Interviewer: The target is the peptidase A2 domain-containing protein from Candidatus Pacearchaeota, with this sequence: MLVPLQVYDFAGGLRIMAHLFLKAQEPHIFGPIRAIVDTGSPATIIGNGDAERMRISKIQLKNLDTHKNPVAIGGGRMVTKVVKNAEIQIGADFKSQLMDLLVPFQSEEGSSCQPTILGVDFMEKNRLKLFFDPINKQSYFETIE

The starting minibinder is: MEDIERILNEYKEMVVSKLKEAGADPDAARALFDFIIELLEEGEPEEEIRIQFRFLLKFYEDKSPEAVELIKKAEDAAVEYVRRRQ

A model of the two together, with the target as the first chain:
């Protein structure tokens, strides 16, 4: 199965973009999001601005597990919480296995906004190969059966 | 921007109404329409707007033909706005 992705300038350069719909129960996460597909990130992380737009509050995150490694963003660090059992949908045709998401909880002063990142954990969990042709601006996931 | 936001909110409520009549869950339509309005406010290009409407159409394509037609009309309105802005 091929899962189409998009290639265009985003957040300071040419990116592989995924248009997602996220669902989780605790906290309630429900809505569309754009993510950079990033083979350099071991984890899938919701960006600061996206978390605010989706109204994910610190009260909702307070009792969740804290991820042991703060995320380096811009000139600062971001403490993240682990949201379990999230479903990530790409278009109508692909739904992920349930997986963990990292969600911003606390940022050091001076940290900048970070986009949402779809990381290697997502690709491993869902057994996906990534194709990327920057010349023709073409990208997709391919499922491994 | 104020005019297209009002138009898209009107389409959103009509789509939500038709989805409820068909026994479908309208929550994704609310979330996607709200996101589209934000993208328009941010000056995003036509391609991004069309991708979100495609997502909306695929979510509901077998749920309500009336809702699908309203979504297509909403897309036409949004794209016309983007083209005039450029």

Designer: Every structure here, and every verdict on whether an edit strengthens, weakens or maintains binding, is computed rather than measured.

Interviewer: The first round changes the binder's phenylalanine 55 to tryptophan. What happens?

Designer: Phe55, on helix 3, rests against the target's Leu20, Phe21 and Gly91. The edit is predicted to diminish binding greatly, and no reliable complex emerges. The larger double ring probably cannot fit that space. We keep the starting design as our template, the best so far, on which each edit is made.

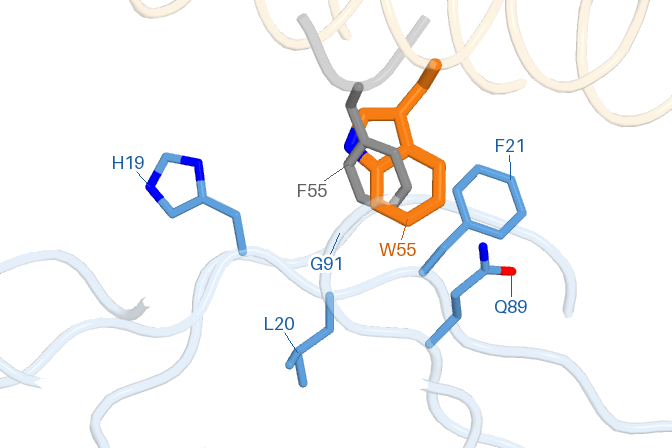
Phenylalanine 55 to tryptophan near target His19, Leu20, Phe21, Gln89 and Gly91, with the old side chain gray, the new one orange and target residues blue. Here and below, any dashes link polar atoms that lie close in one sampled model; some don't hold up in repeat predictions, and the text doesn't count them.

Interviewer: And isoleucine 51 to valine, on the same helix?

Designer: Ile51 lies against the target's Gln6 and His19. The variant is inferior by the score, so the template stays. Valine reaches only His19, and among other shifts, the binder's Glu48 loses its hydrogen bond to target Tyr8 and its salt bridge to Arg34. The missing carbon may loosen the fit enough to disturb those bonds.

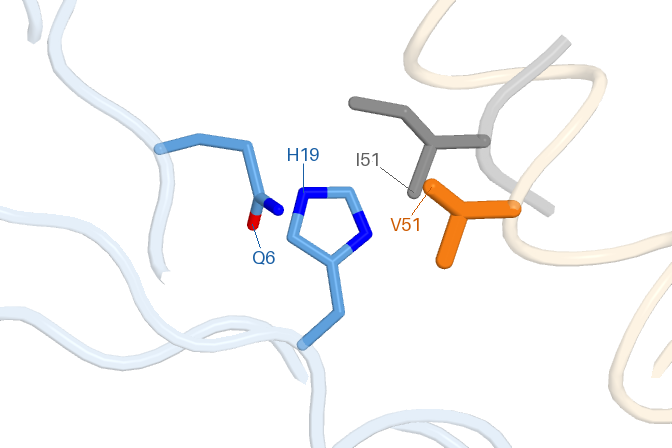
Isoleucine 51 to valine, beside target Gln6 and His19.

Interviewer: What about phenylalanine 35 to glutamate?

Designer: Phe35 extends from helix 2 onto the target's Pro32, Arg34 and Arg53. This edit is predicted to be very harmful, leaving the binder's placement uncertain. An acid might seem to suit two arginines, but the site apparently needs a broad nonpolar face against the proline and the arginines' carbon chains.

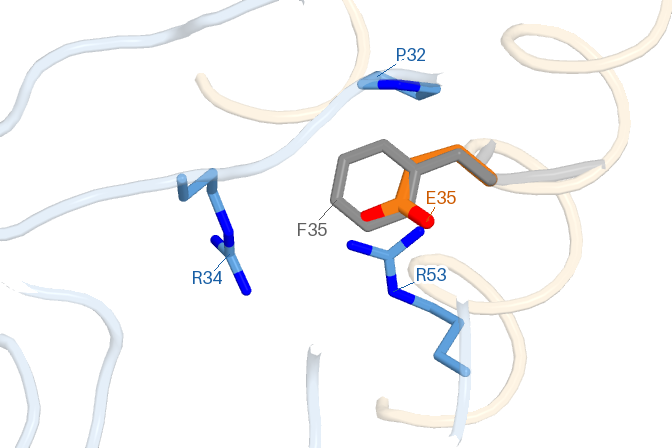
Phenylalanine 35 to glutamate, laid onto the earlier pose, with target Pro32, Arg34 and Arg53.

Interviewer: The next round pairs phenylalanine 35 to glutamine with isoleucine 51 to glutamine.

Designer: Those residues cover the target's Pro32, Arg34 and Arg53 on one side, and Gln6 and His19 on the other. The pair is far inferior by the score and gives no trustworthy structure. Making two oily contacts polar probably costs too much packing, though I cannot divide the blame between them.

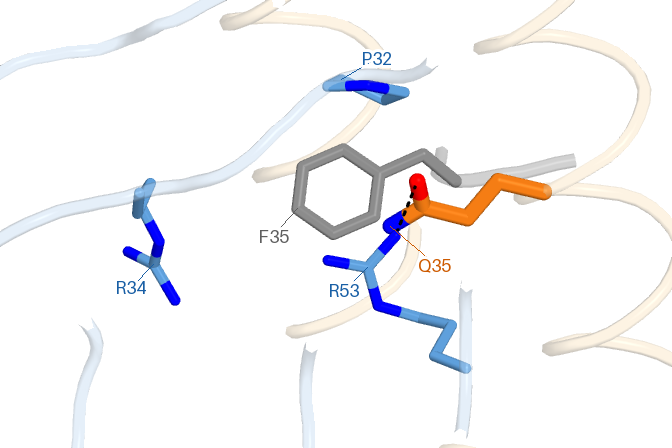
Phenylalanine 35 to glutamine, near target Pro32, Arg34 and Arg53.

Interviewer: How does glutamate 48 to arginine fare?

Designer: Glu48, on helix 3, hydrogen-bonds to the target's Tyr8 and His19 and forms a salt bridge with its Arg34. Reversing the charge is predicted to diminish binding sharply, with no dependable docking. A long, positive side chain would probably repel Arg34, and it cannot accept hydrogen bonds as the acid does.

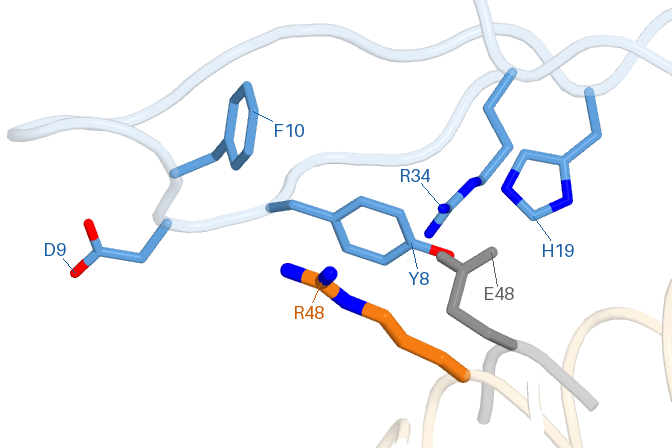
Glutamate 48 to arginine, among target Tyr8, Asp9, Phe10, His19 and Arg34.

Interviewer: And glutamate 48 to aspartate?

Designer: The same links to Tyr8, His19 and Arg34 are at stake. This edit is predicted to boost binding, and it enters the template. Asp48 keeps the Tyr8 hydrogen bond and the salt bridge, and now packs against His19 instead of bonding to it. Farther along, the binder's Phe55 reaches target Gln89, Lys58 pairs with Asp93, and Phe59 meets Lys23. The shorter acid may let helix 3 settle better while retaining the charge.

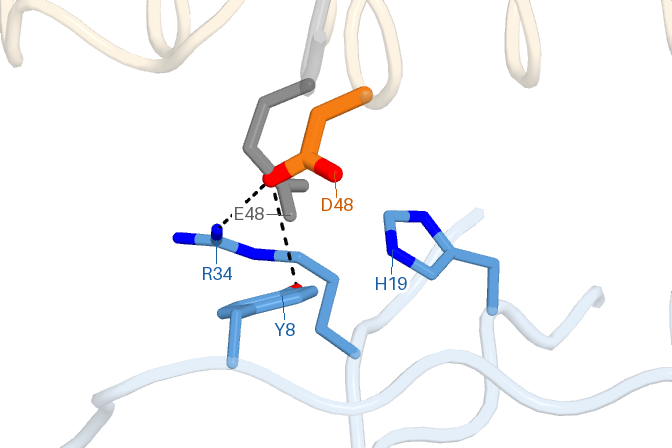
Glutamate 48 to aspartate, with target Tyr8, His19 and Arg34.

Interviewer: What comes of leucine 32 to phenylalanine together with phenylalanine 55 to methionine?

Designer: Leu32, on helix 2, sits against the target's Phe21 and Pro32, while Phe55 now touches His19, Leu20, Phe21, Gln89 and Gly91. The combination is predicted to be severely harmful, and the modelled complex is unreliable. A ring at 32 could crowd the interface, or methionine could fill too little of it. This round cannot tell which.

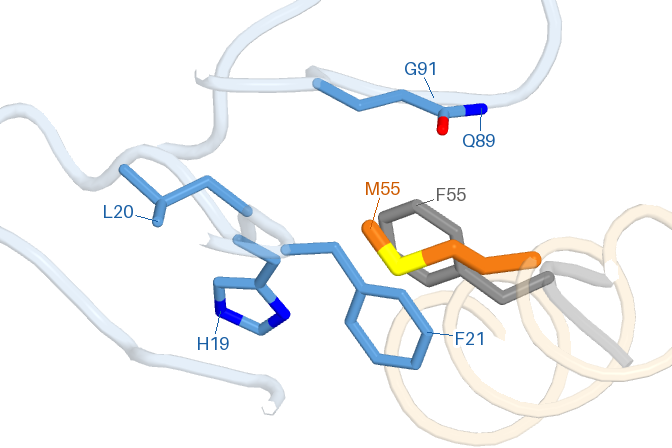
Phenylalanine 55 to methionine, facing target His19, Leu20, Phe21, Gln89 and Gly91.

Interviewer: Take glutamine 52 to serine.

Designer: In the template, Gln52 on helix 3 hydrogen-bonds to the target's His19. Serine is far inferior by the score. It makes no lasting contact with the target, presumably because it is too short to reach the histidine. That bond may matter especially when Asp48 is not bonding to His19 in the model.

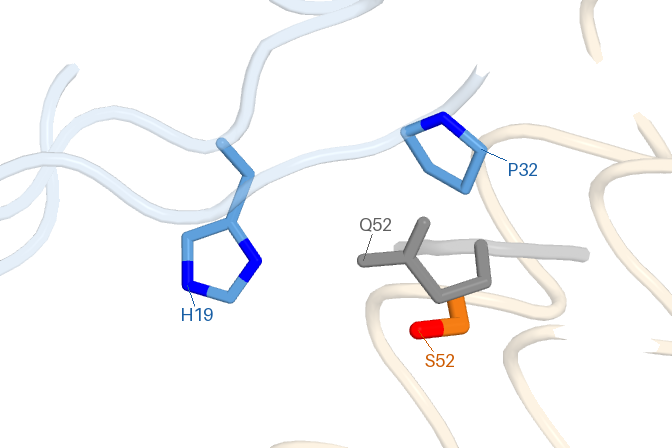
Glutamine 52 to serine, near target His19 and Pro32.

Interviewer: Now glutamate 38 to leucine, along with phenylalanine 55 to methionine.

Designer: Glu38, on helix 2, leans on the target's Arg53, without the salt bridge it has in the starting design. Phe55 spans the patch from His19 to Gly91. Together the edits are predicted to be helpful, and both join the template. Leu38 only grazes Arg53, and Met55 touches just Gly91, so the contacts don't explain the gain, and neither edit can claim it alone. Since methionine is tolerated here, Phe32 becomes the likelier problem in the earlier pair.

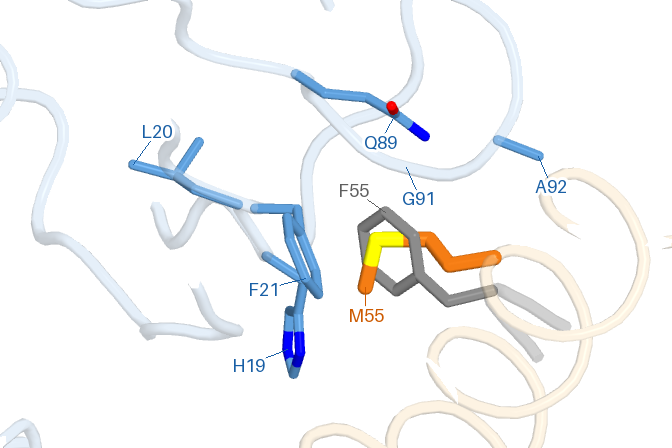
Phenylalanine 55 to methionine, with target His19, Leu20, Phe21, Gln89, Gly91 and Ala92.

Interviewer: What about aspartate 27 to glycine plus phenylalanine 35 to alanine?

Designer: Asp27, on helix 2, touches the target's Phe30, and Phe35 covers Pro32, Ile33, Arg34 and Arg53. The pair is predicted to diminish binding drastically, and no convincing arrangement remains. Losing the ring fits the other results at 35, but glycine also removes a side chain and can destabilize a helix, so either may contribute.

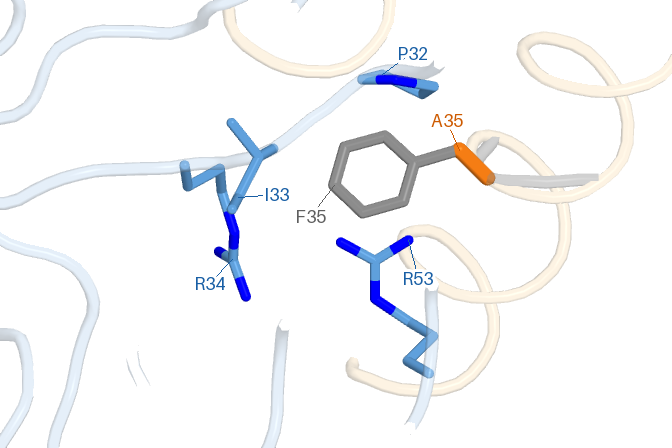
Phenylalanine 35 to alanine, laid onto the earlier pose, with target Pro32, Ile33, Arg34 and Arg53.

Interviewer: And phenylalanine 59 to glutamate?

Designer: Phe59, on helix 3, lies against the target's Phe21 and Lys23. By the score, glutamate is much inferior, and the binder has no well-defined position. Any attraction to the lysine apparently cannot repay replacing an aromatic contact with a charge beside Phe21.

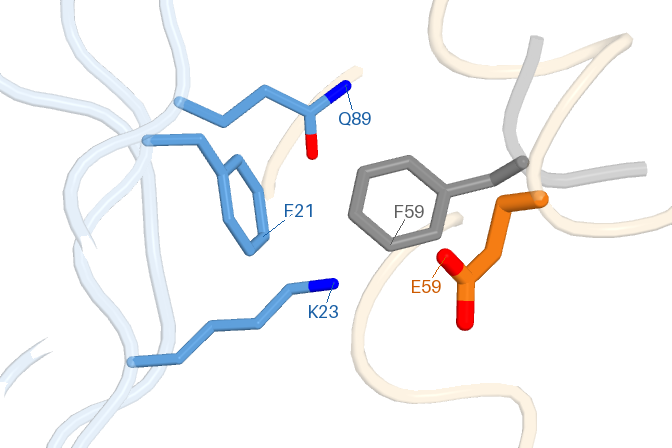
Phenylalanine 59 to glutamate, near target Phe21, Lys23 and Gln89.

Interviewer: What does glutamine 86 to asparagine do?

Designer: Gln86 is the binder's last residue and has no persistent contact with the target. The edit is predicted to be harmless but no real gain, so the template keeps glutamine. Asparagine also stays clear of the target, which probably explains the lack of effect.

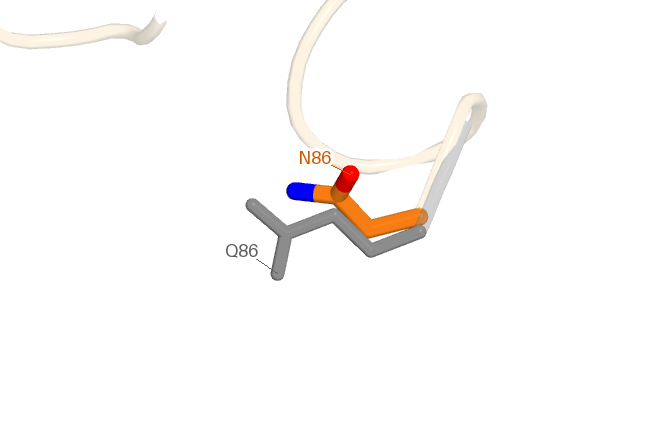
Glutamine 86 to asparagine, with no target residue close enough to draw.

Interviewer: How about glutamate 44 to alanine?

Designer: Glu44, in the loop between helices 2 and 3, touches the target's Arg34 and forms a salt bridge with it. Alanine is superior by the score and is carried forward. It merely brushes Arg34, so its own contacts don't account for the gain. Perhaps the binder's Glu42 and Asp48 already supply enough negative charge there, and another acid is surplus.

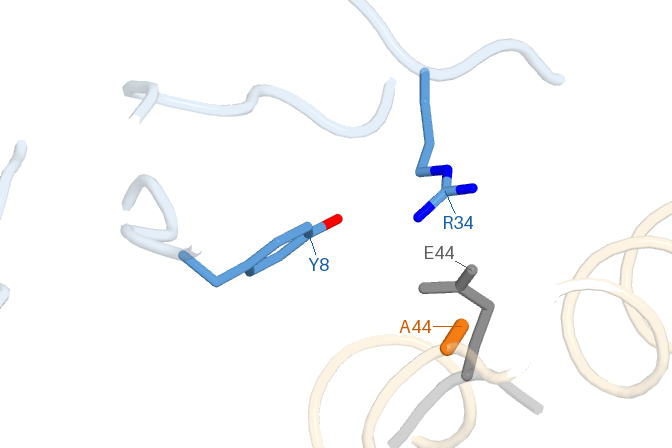
Glutamate 44 to alanine, beside target Tyr8 and Arg34.

Interviewer: Then phenylalanine 35 to leucine?

Designer: The ring still lies across the target's Pro32, Ile33, Arg34 and Arg53. Leucine is predicted to be very harmful, yielding no credible complex. Being nonpolar is apparently not enough. Taken with the other substitutions here, this suggests that the ring's size and flat shape matter.

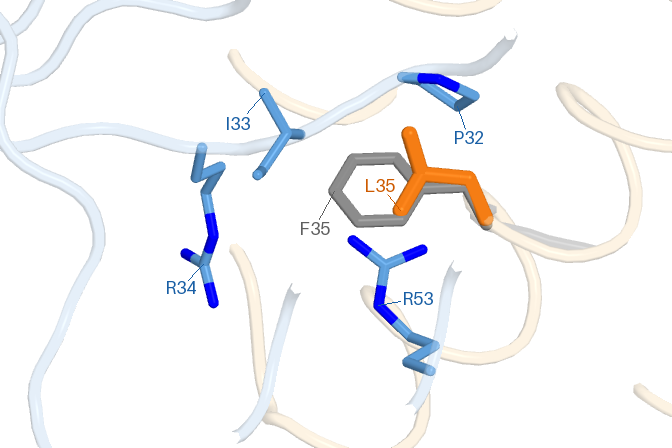
Phenylalanine 35 to leucine, laid onto the earlier pose, with target Pro32, Ile33, Arg34 and Arg53.

Interviewer: What happens with glutamate 47 to arginine?

Designer: Glu47, early in helix 3, rests on the target's Gln6. The edit is predicted to diminish binding and is not kept. Arg47 trades that contact for a hydrogen bond to the backbone of target Leu5. An exposed bond from a flexible side chain may be worth little, and a positive charge near the start of a helix tends to be less stabilizing than a negative one.

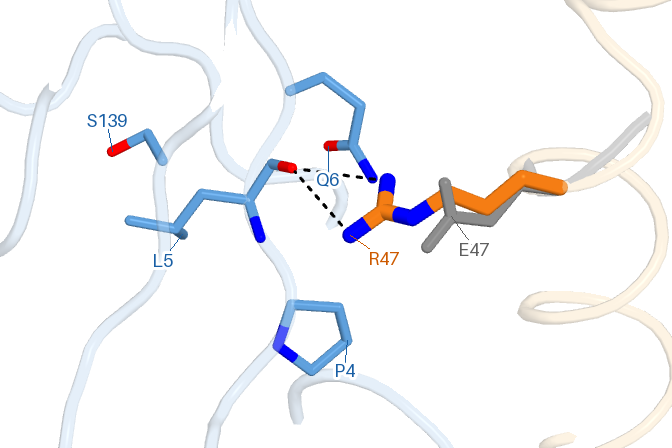
Glutamate 47 to arginine, the old binder laid onto the new pose, with target Pro4, Leu5, Gln6 and Ser139.

Interviewer: And lysine 58 to proline?

Designer: Lys58, on helix 3, touches Ala92 in a target loop. Proline is inferior by the score, so lysine stays. Pro58 still meets Ala92, while the binder's Ala28 gains contact with target Phe21, and Met55 with His19 and Leu20. Those additions don't explain a loss. More likely, proline strains the helix, since it cannot donate a backbone hydrogen bond.

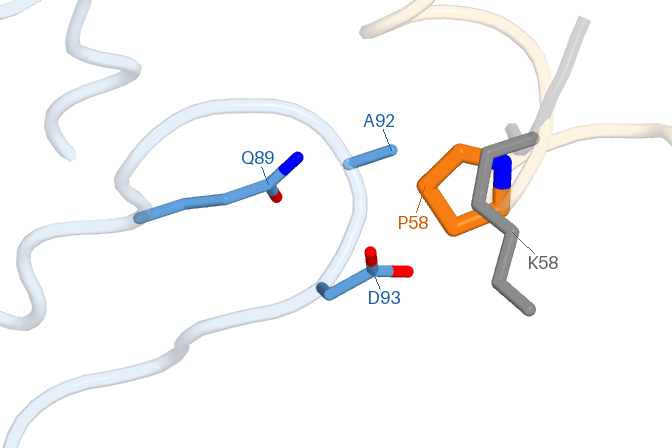
Lysine 58 to proline, near target Gln89, Ala92 and Asp93.

Interviewer: Which design comes out best overall?

Designer: The template carrying glutamate 48 to aspartate, glutamate 38 to leucine, phenylalanine 55 to methionine and glutamate 44 to alanine. It is far superior to the start by the score, and its interface is predicted with confidence. Its sequence is: MEDIERILNEYKEMVVSKLKEAGADPDAARALFDFIILLLEEGAPEEDIRIQFRMLLKFYEDKSPEAVELIKKAEDAAVEYVRRRQ

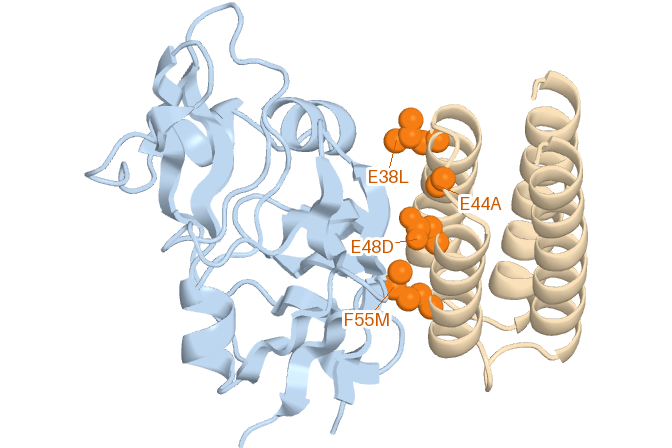
The whole final complex, with the target pale blue, the binder pale orange and the side chains that differ from the start as orange spheres.

Interviewer: So what does this target want from a binder?

Designer: The predictions favor two helices laying nonpolar side chains across the target's strands. Keep phenylalanine at binder position 35 against Pro32 and the nearby arginines, phenylalanine at 59 against Phe21, and isoleucine at 51 against Gln6 and His19. Leucine at 32 and methionine at 55 suit the best model, though the evidence for both comes from paired edits.

For polar contacts, they favor a short acid at 48, linking the target's Tyr8, His19 and Arg34, and a glutamine at 52 that can reach His19. The acids at 38 and 44 appear dispensable, so a modelled salt bridge is not always worth keeping.

They argue against smaller or charged replacements for the rings at 35 and 59, shorter side chains at 51 and 52, tryptophan at 55, arginine at 47 or 48, and proline at 58 within helix 3.